The target was a DUF3263 domain-containing protein from Ilumatobacteraceae.

Target sequence: MLSERHAAMLDFERSWWSNEEPRDQVVRARFQCSPEEYHAELAAVLADPDALGHDPLVVRRLKRLRLRARKLRIDRDATAGSGDTGPA

Starting minibinder sequence: SRLHYRFSPLVSATAREEGGLWLVVVRAKKREILERLEARLLAFTAEYMPSAQFPGALPKGESYLVGFTVRPRNLDRFIAEIRRSVRRVEQ

All structures and binding effects here were predicted rather than measured, and experiments might show something different.

The first trial changed the binder's glutamate 18 to leucine, proline 50 to glutamate and glycine 56 to isoleucine. Glu18 had rested against target Trp16, Pro22 and Arg23 and hydrogen-bonded to the Arg23 backbone. Pro50's backbone had bonded to target Arg68, and Gly56 had grazed target Trp17 and Arg61. Predicted affinity was far lower than for the starting design, which remained the parent, the best design so far. No reliable binding pose emerged. Leucine's side chain cannot hydrogen-bond, but any of the mutations could have been responsible.

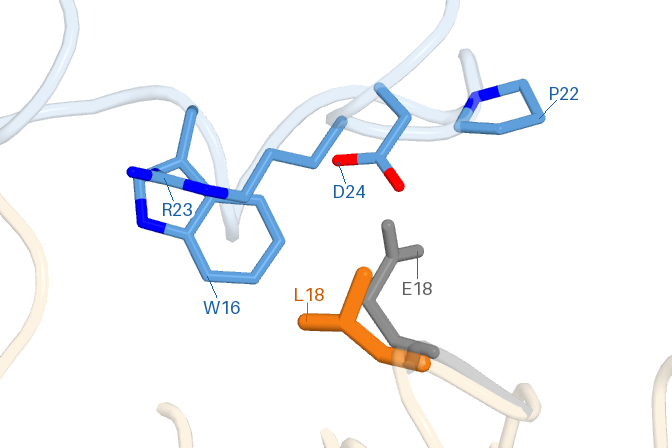
Glutamate 18 to leucine, with the old side chain gray, the new one orange, and target Trp16, Pro22 and Arg23 blue. In every panel, a dashed line is a polar contact in that particular model; a bond that most other predictions lack is treated as absent in the text.

Trial 2 combined arginine 16 to glutamine with glycine 56 to isoleucine. Binder Arg16 had bonded to the backbone of target Asn19 and leaned on target Glu20. The pair was computed to be strongly unfavorable, and the binder could not be placed with confidence. Isoleucine 56 was a suspect shared with the first trial, although removing a positive charge beside Glu20 may also have mattered.

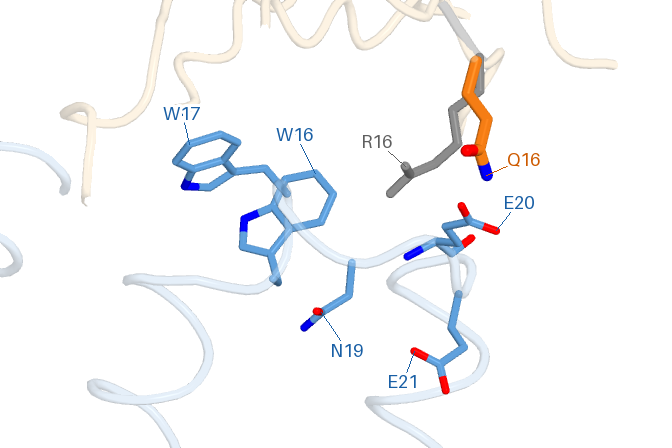
Arginine 16 to glutamine, with target Asn19, Glu20 and Glu21.

Trial 3 changed valine 25 to leucine and glycine 56 to glutamate. Both binder residues had met target Trp17, the glycine only lightly. The modelled interface deteriorated sharply, leaving no dependable pose. Enlarging these residues may have taken away space needed by the tryptophan's broad indole ring.

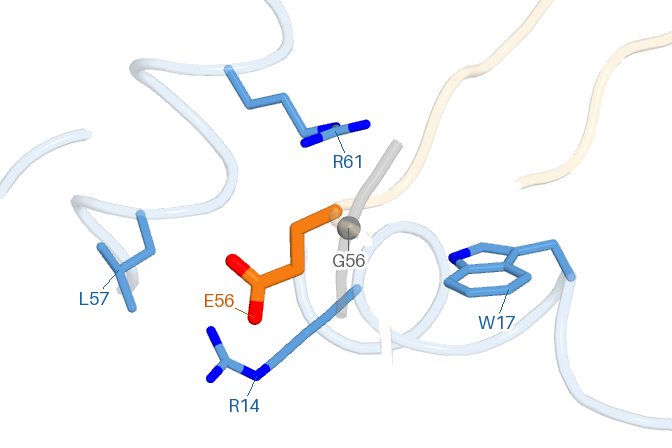
Glycine 56 to glutamate, with target Arg14, Trp17 and Arg61.

Trial 4 changed glutamine 53 to arginine and proline 55 to aspartate in the binder's fourth strand. Gln53 had lain against target Leu65, and Pro55 against target Trp17. Predicted affinity was higher, and this variant became the parent. Both contacts persisted, the Asp55 backbone hydrogen-bonded to target Trp17 and Arg61, and binder Leu21 gained contact with target Ala88. Proline lacks an amide hydrogen and restricts backbone geometry, so removing it plausibly freed the strand to bond, though Arg53 may have contributed too.

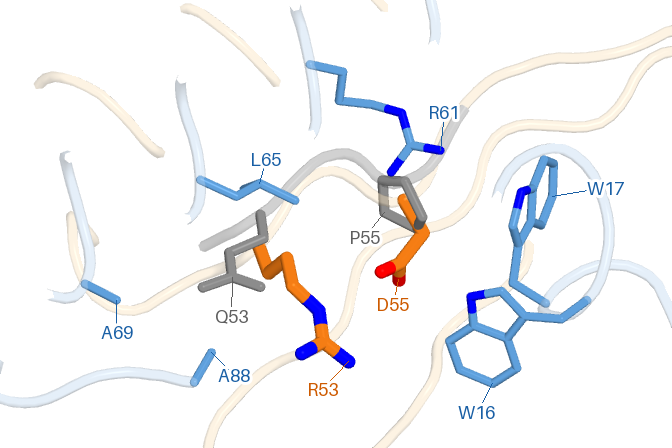
Proline 55 to aspartate and glutamine 53 to arginine, with target Trp17, Arg61 and Leu65.

Trial 5 paired glycine 56 to methionine with leucine 65 to glutamine. The binder's own Leu65, in its fifth strand, had covered target Trp17 and Ser18. The combination was predicted to be highly deleterious and gave no trustworthy complex. Either crowding at position 56 or a polar amide in place of hydrophobic packing could have disturbed the tryptophan's surroundings.

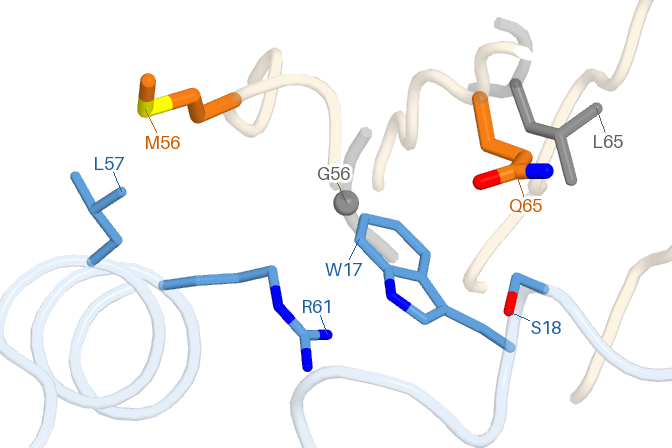
Leucine 65 to glutamine and glycine 56 to methionine, with target Trp17, Ser18 and Arg61.

In trial 6, the mutations were threonine 45 to tyrosine, in the binder's first helix, and valine 66 to phenylalanine, in its fifth strand. The old residues had only brushed target Arg68 and Trp17, respectively. Predicted affinity was much lower, and the pose was uncertain. Such faint contacts explained little; the aromatic rings might have disrupted the binder's own packing.

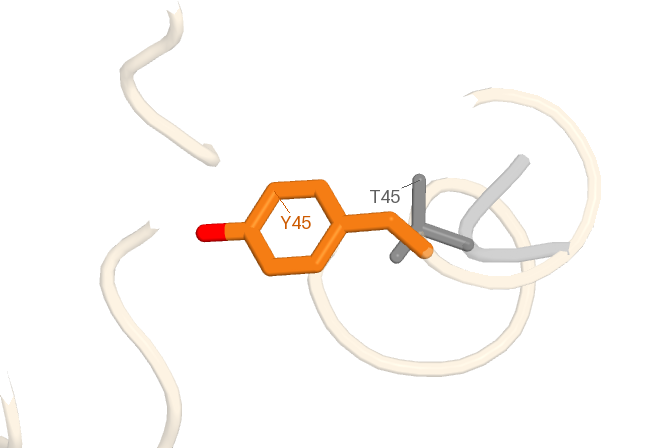
Threonine 45 to tyrosine, with no target residue near enough to be drawn.

Trial 7 changed glutamate 18 to arginine, arginine 53 to tyrosine and glycine 67 to isoleucine. Glu18 had bonded to the target's Arg23 backbone, Arg53 had met target Leu65, and Gly67 had skimmed target Trp17. The set was computed to be very unfavorable, with no credible docking arrangement. A positive charge near Arg23 and added bulk near Trp17 were both possible causes.

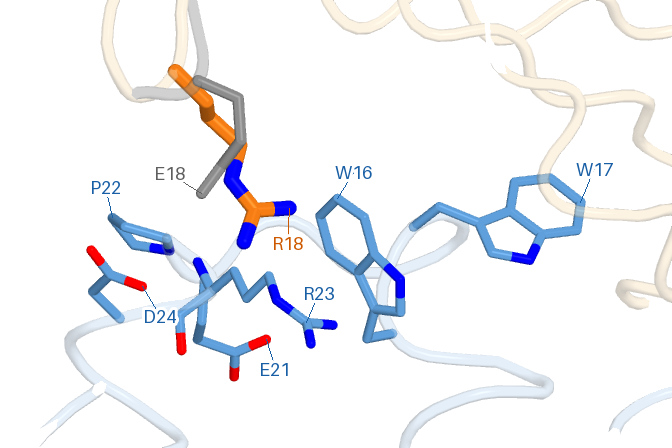
Glutamate 18 to arginine, with target Trp16, Pro22 and Arg23.

Trial 8 changed glutamate 18 to aspartate and aspartate 55 to glutamate, shortening the acid beside target Trp16, Pro22 and Arg23 and lengthening the one against target Trp17. The modelled interface improved, and both mutations passed into the parent. Asp18 kept the Trp16 contact and the Arg23 backbone bond, while Glu55 reproduced the interactions of Asp55. Binder Leu58 lost contact with target Ser18. The contacts did not explain the gain, which may have reflected a subtler change in fit.

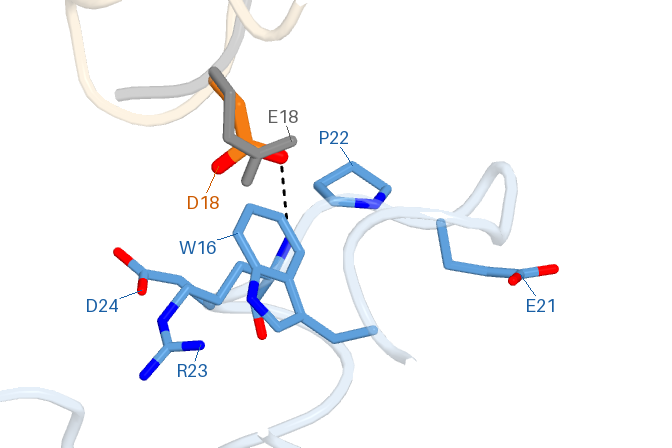
Glutamate 18 to aspartate, with target Trp16, Pro22 and Arg23.

Trial 9 changed aspartate 18 to asparagine, leucine 23 to phenylalanine and glutamate 55 to glutamine. Binder Leu23 had sat against target Trp16 and Trp17, while the acids had lain by target Arg23 and Arg61. Predicted affinity was far lower, and no pose was well supported. Neutralizing acids near arginines may have weakened attraction, or phenylalanine may have crowded the tryptophans.

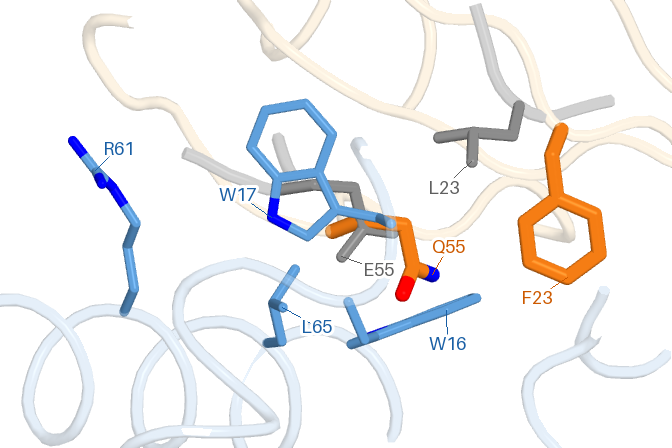
Glutamate 55 to glutamine and leucine 23 to phenylalanine, with target Trp16, Trp17 and Arg61.

Trial 10 combined proline 50 to glutamate, glutamate 55 to tryptophan and leucine 58 to serine. Pro50 had occupied a binder loop near target Arg68, Glu55 had engaged target Trp17 and Arg61, and Leu58 had spanned target Arg14, Ser15 and Trp17. The modelled interface deteriorated greatly, and new contacts could not be assigned. Serine probably offered too little nonpolar surface to replace leucine, although its effect was not isolated.

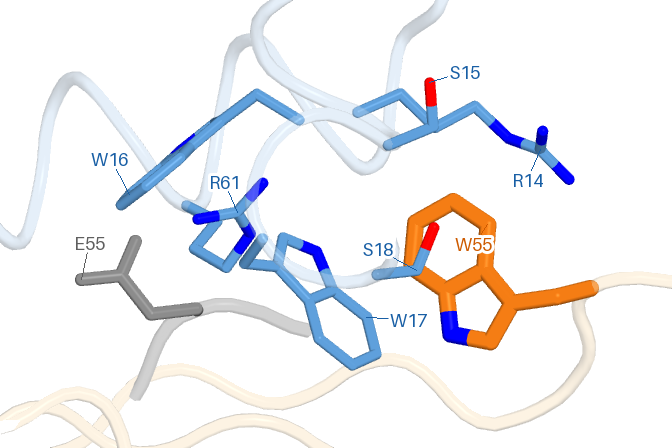
Glutamate 55 to tryptophan, with target Trp16, Trp17 and Arg61.

Trial 11 changed arginine 2 to valine, glutamate 55 to lysine and valine 66 to isoleucine. Binder Arg2 had formed a salt bridge with target Glu20, Glu55 had bonded through its backbone to target Trp17 and Arg61, and Val66 had grazed Trp17. The set was predicted to be strongly deleterious. Lys55 kept those bonds and touched target Trp16 as well as Trp17, and Ile66 remained peripheral. However, the salt bridge vanished, binder Phe54 lost its backbone bond to Arg61, and binder Arg53 came close to target Arg68. Poorer charge complementarity was a reasonable inference.

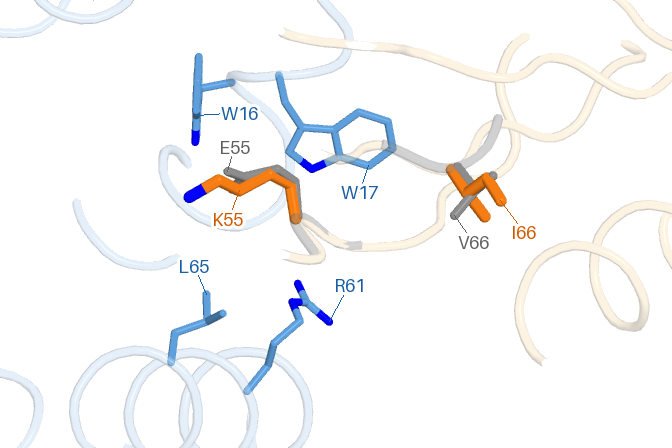
Glutamate 55 to lysine and valine 66 to isoleucine, with target Trp16, Trp17 and Arg61.

Trial 12 paired glycine 56 to tyrosine with leucine 58 to aspartate. Both binder residues had bordered target Trp17, with Leu58 also reaching target Arg14 and Ser15. Predicted affinity was much lower, and the binder's placement was unresolved. Tyrosine may not have fitted, and burying aspartate against the indole would probably have been costly.

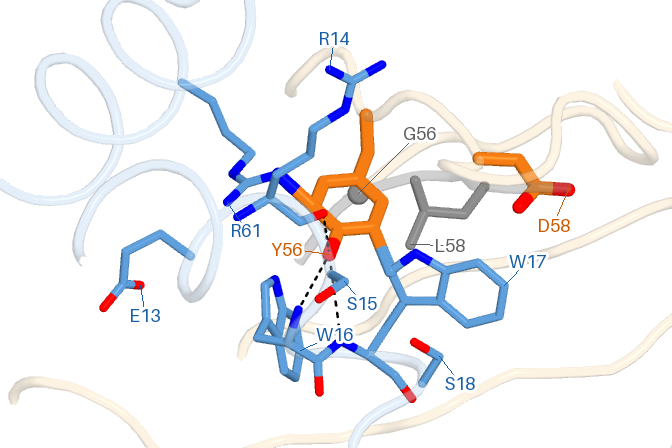
Glycine 56 to tyrosine and leucine 58 to aspartate, with target Arg14, Ser15 and Trp17.

Trial 13 changed glutamate 55 to methionine and glycine 56 to phenylalanine, binder neighbors beside target Trp17 and Arg61. The pair was computed to be highly unfavorable and yielded no reliable pose. Aliphatic, acidic and aromatic replacements of Gly56 had all accompanied large losses. This suggested little room for a side chain there, although the glycine was never mutated alone.

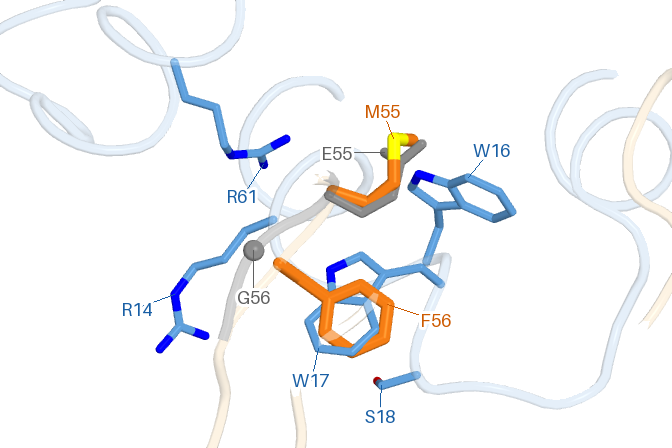
Glutamate 55 to methionine and glycine 56 to phenylalanine, with target Trp17 and Arg61.

Trial 14 changed leucine 23 to valine, phenylalanine 54 to histidine and glutamate 55 to histidine. Leu23 had touched target Trp16 and Trp17, Phe54 had leaned on and bonded to target Arg61, and Glu55's backbone had bonded to Trp17 and Arg61. The combination was predicted to be beneficial and became the parent. Val23 still met both tryptophans, and His55 kept its packing and backbone bond with Trp17. The bonds to Arg61 disappeared, with His54 only brushing it, while binder Arg16 traded a bond to the target's Glu21 backbone for one to the Trp17 backbone. The smaller valine may have let the tryptophans settle differently, but no single mutation could be credited.

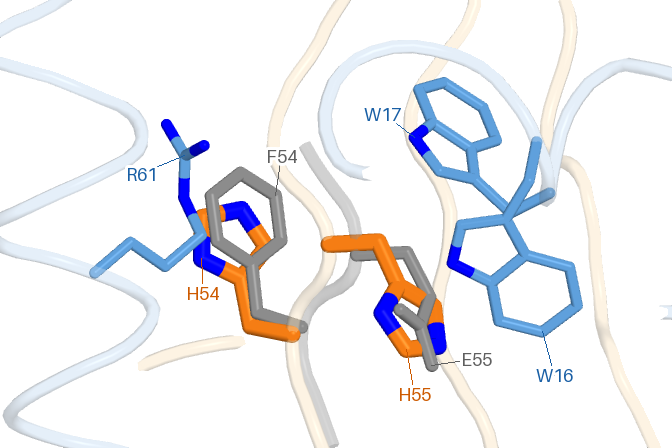
Glutamate 55 to histidine and phenylalanine 54 to histidine, with target Trp16, Trp17 and Arg61.

Trial 15 combined aspartate 18 to tyrosine with arginine 71 to phenylalanine. Asp18 had touched target Pro22 and bonded to the target's Arg23 backbone, whereas Arg71, in a binder loop, had made no lasting target contact. The modelled interface deteriorated severely. Tyr18 lay against Arg23 and bonded to target Asp24 instead, and Phe71 remained unengaged. Binder Lys60 gained a bond to target Asn19, but binder Val23 lost target Trp17. The bulky tyrosine may have shifted the binder, exchanging central packing for peripheral contacts.

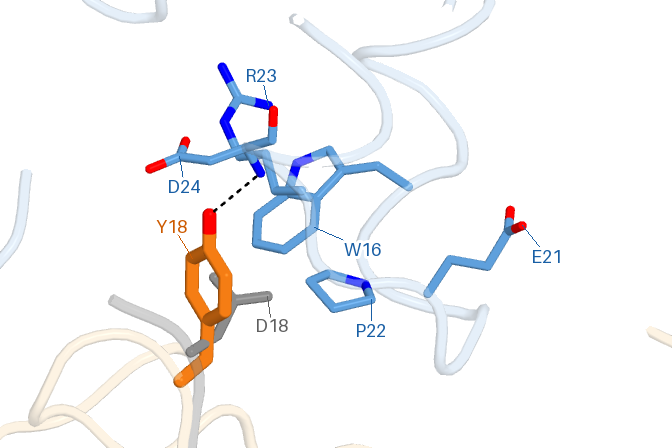
Aspartate 18 to tyrosine, with target Pro22, Arg23 and Asp24.

Trial 16 changed proline 50 to lysine and arginine 73 to tyrosine. Pro50 had lightly touched target Arg68 and Leu72, while Arg73, in the binder's second helix, had no consistent target partner. Predicted affinity was far lower, without a dependable pose. The sparse contacts left the cause unclear, though lysine might have loosened the loop or been repelled by Arg68.

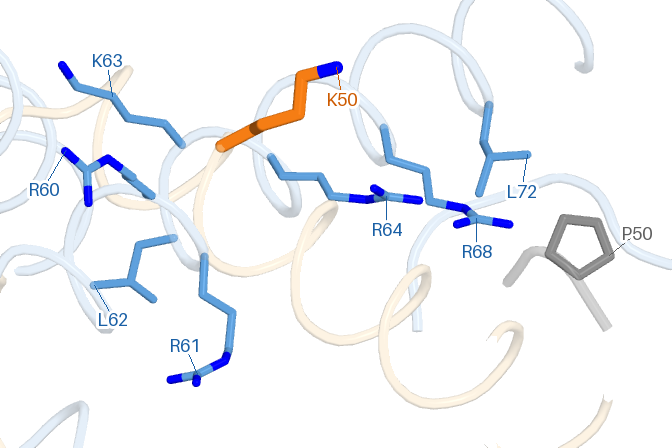
Proline 50 to lysine, with target Arg64, Arg68 and Leu72.

Trial 17 changed valine 25 to methionine and threonine 69 to arginine. Binder Val25 had supported target Trp17, and Thr69 had just reached target Trp16. The pair was predicted to be very deleterious, and no convincing complex formed. As with leucine in trial 3, a larger residue at position 25 may have crowded Trp17, though each time another mutation could have been the cause.

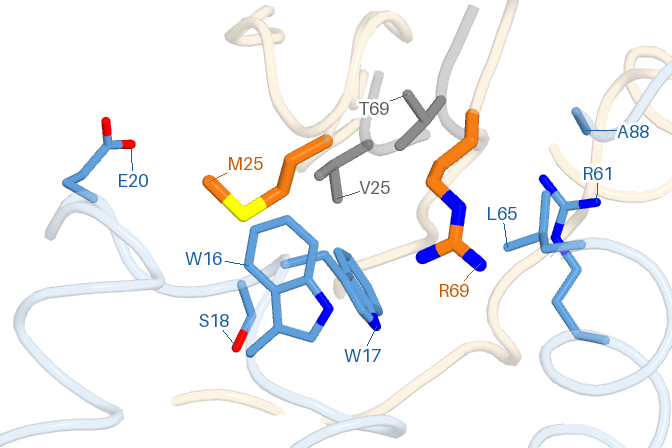
Threonine 69 to arginine and valine 25 to methionine, with target Trp16 and Trp17.

The best design overall came from trial 14 and differed from the start by Asp18, Val23, Arg53, His54 and His55. Its interface was modelled with confidence, and its predicted affinity was far higher than the starting design's.

Final sequence: SRLHYRFSPLVSATAREDGGLWVVVVRAKKREILERLEARLLAFTAEYMPSARHHGALPKGESYLVGFTVRPRNLDRFIAEIRRSVRRVEQ

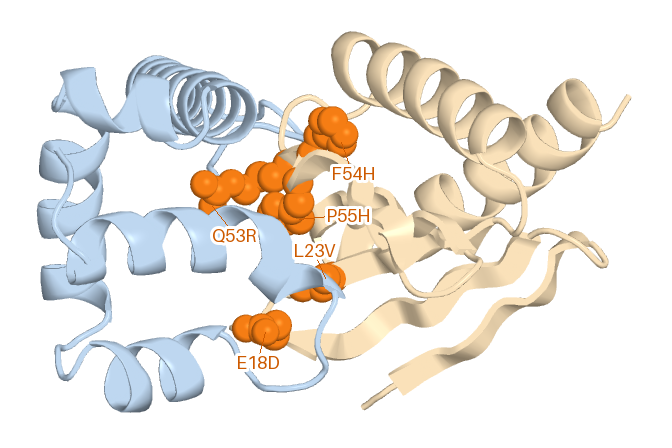
The final complex, with the target pale blue, the binder pale orange and side chains that differ from the start as orange spheres.

The predictions favored a binder that surrounded target Trp17 with aliphatic side chains without crowding it. In the binder, that meant compact valines at 23 and 25, leucines at 58 and 65, and glycine at 56. They also favored a backbone at binder position 55 able to bond to Trp17. Aspartate, glutamate and histidine each served there, so a negative charge did not appear essential.

Around this center, the favored binder placed Arg2 and Arg16 by target Glu20, with Arg16 also bonding to the target's backbone at Trp17 and Asn19. A short acid at 18 bonded to the backbone of target Arg23, Lys60 bonded to that of target Ser18, and the long Arg53 side chain rested on target Leu65. The changes to avoid, judged always from mutations made in combination, were a side chain at 56, extra bulk at 23 or 25, polar residues at 58 or 65, and loss of Arg2, Pro50 or the acid at 18.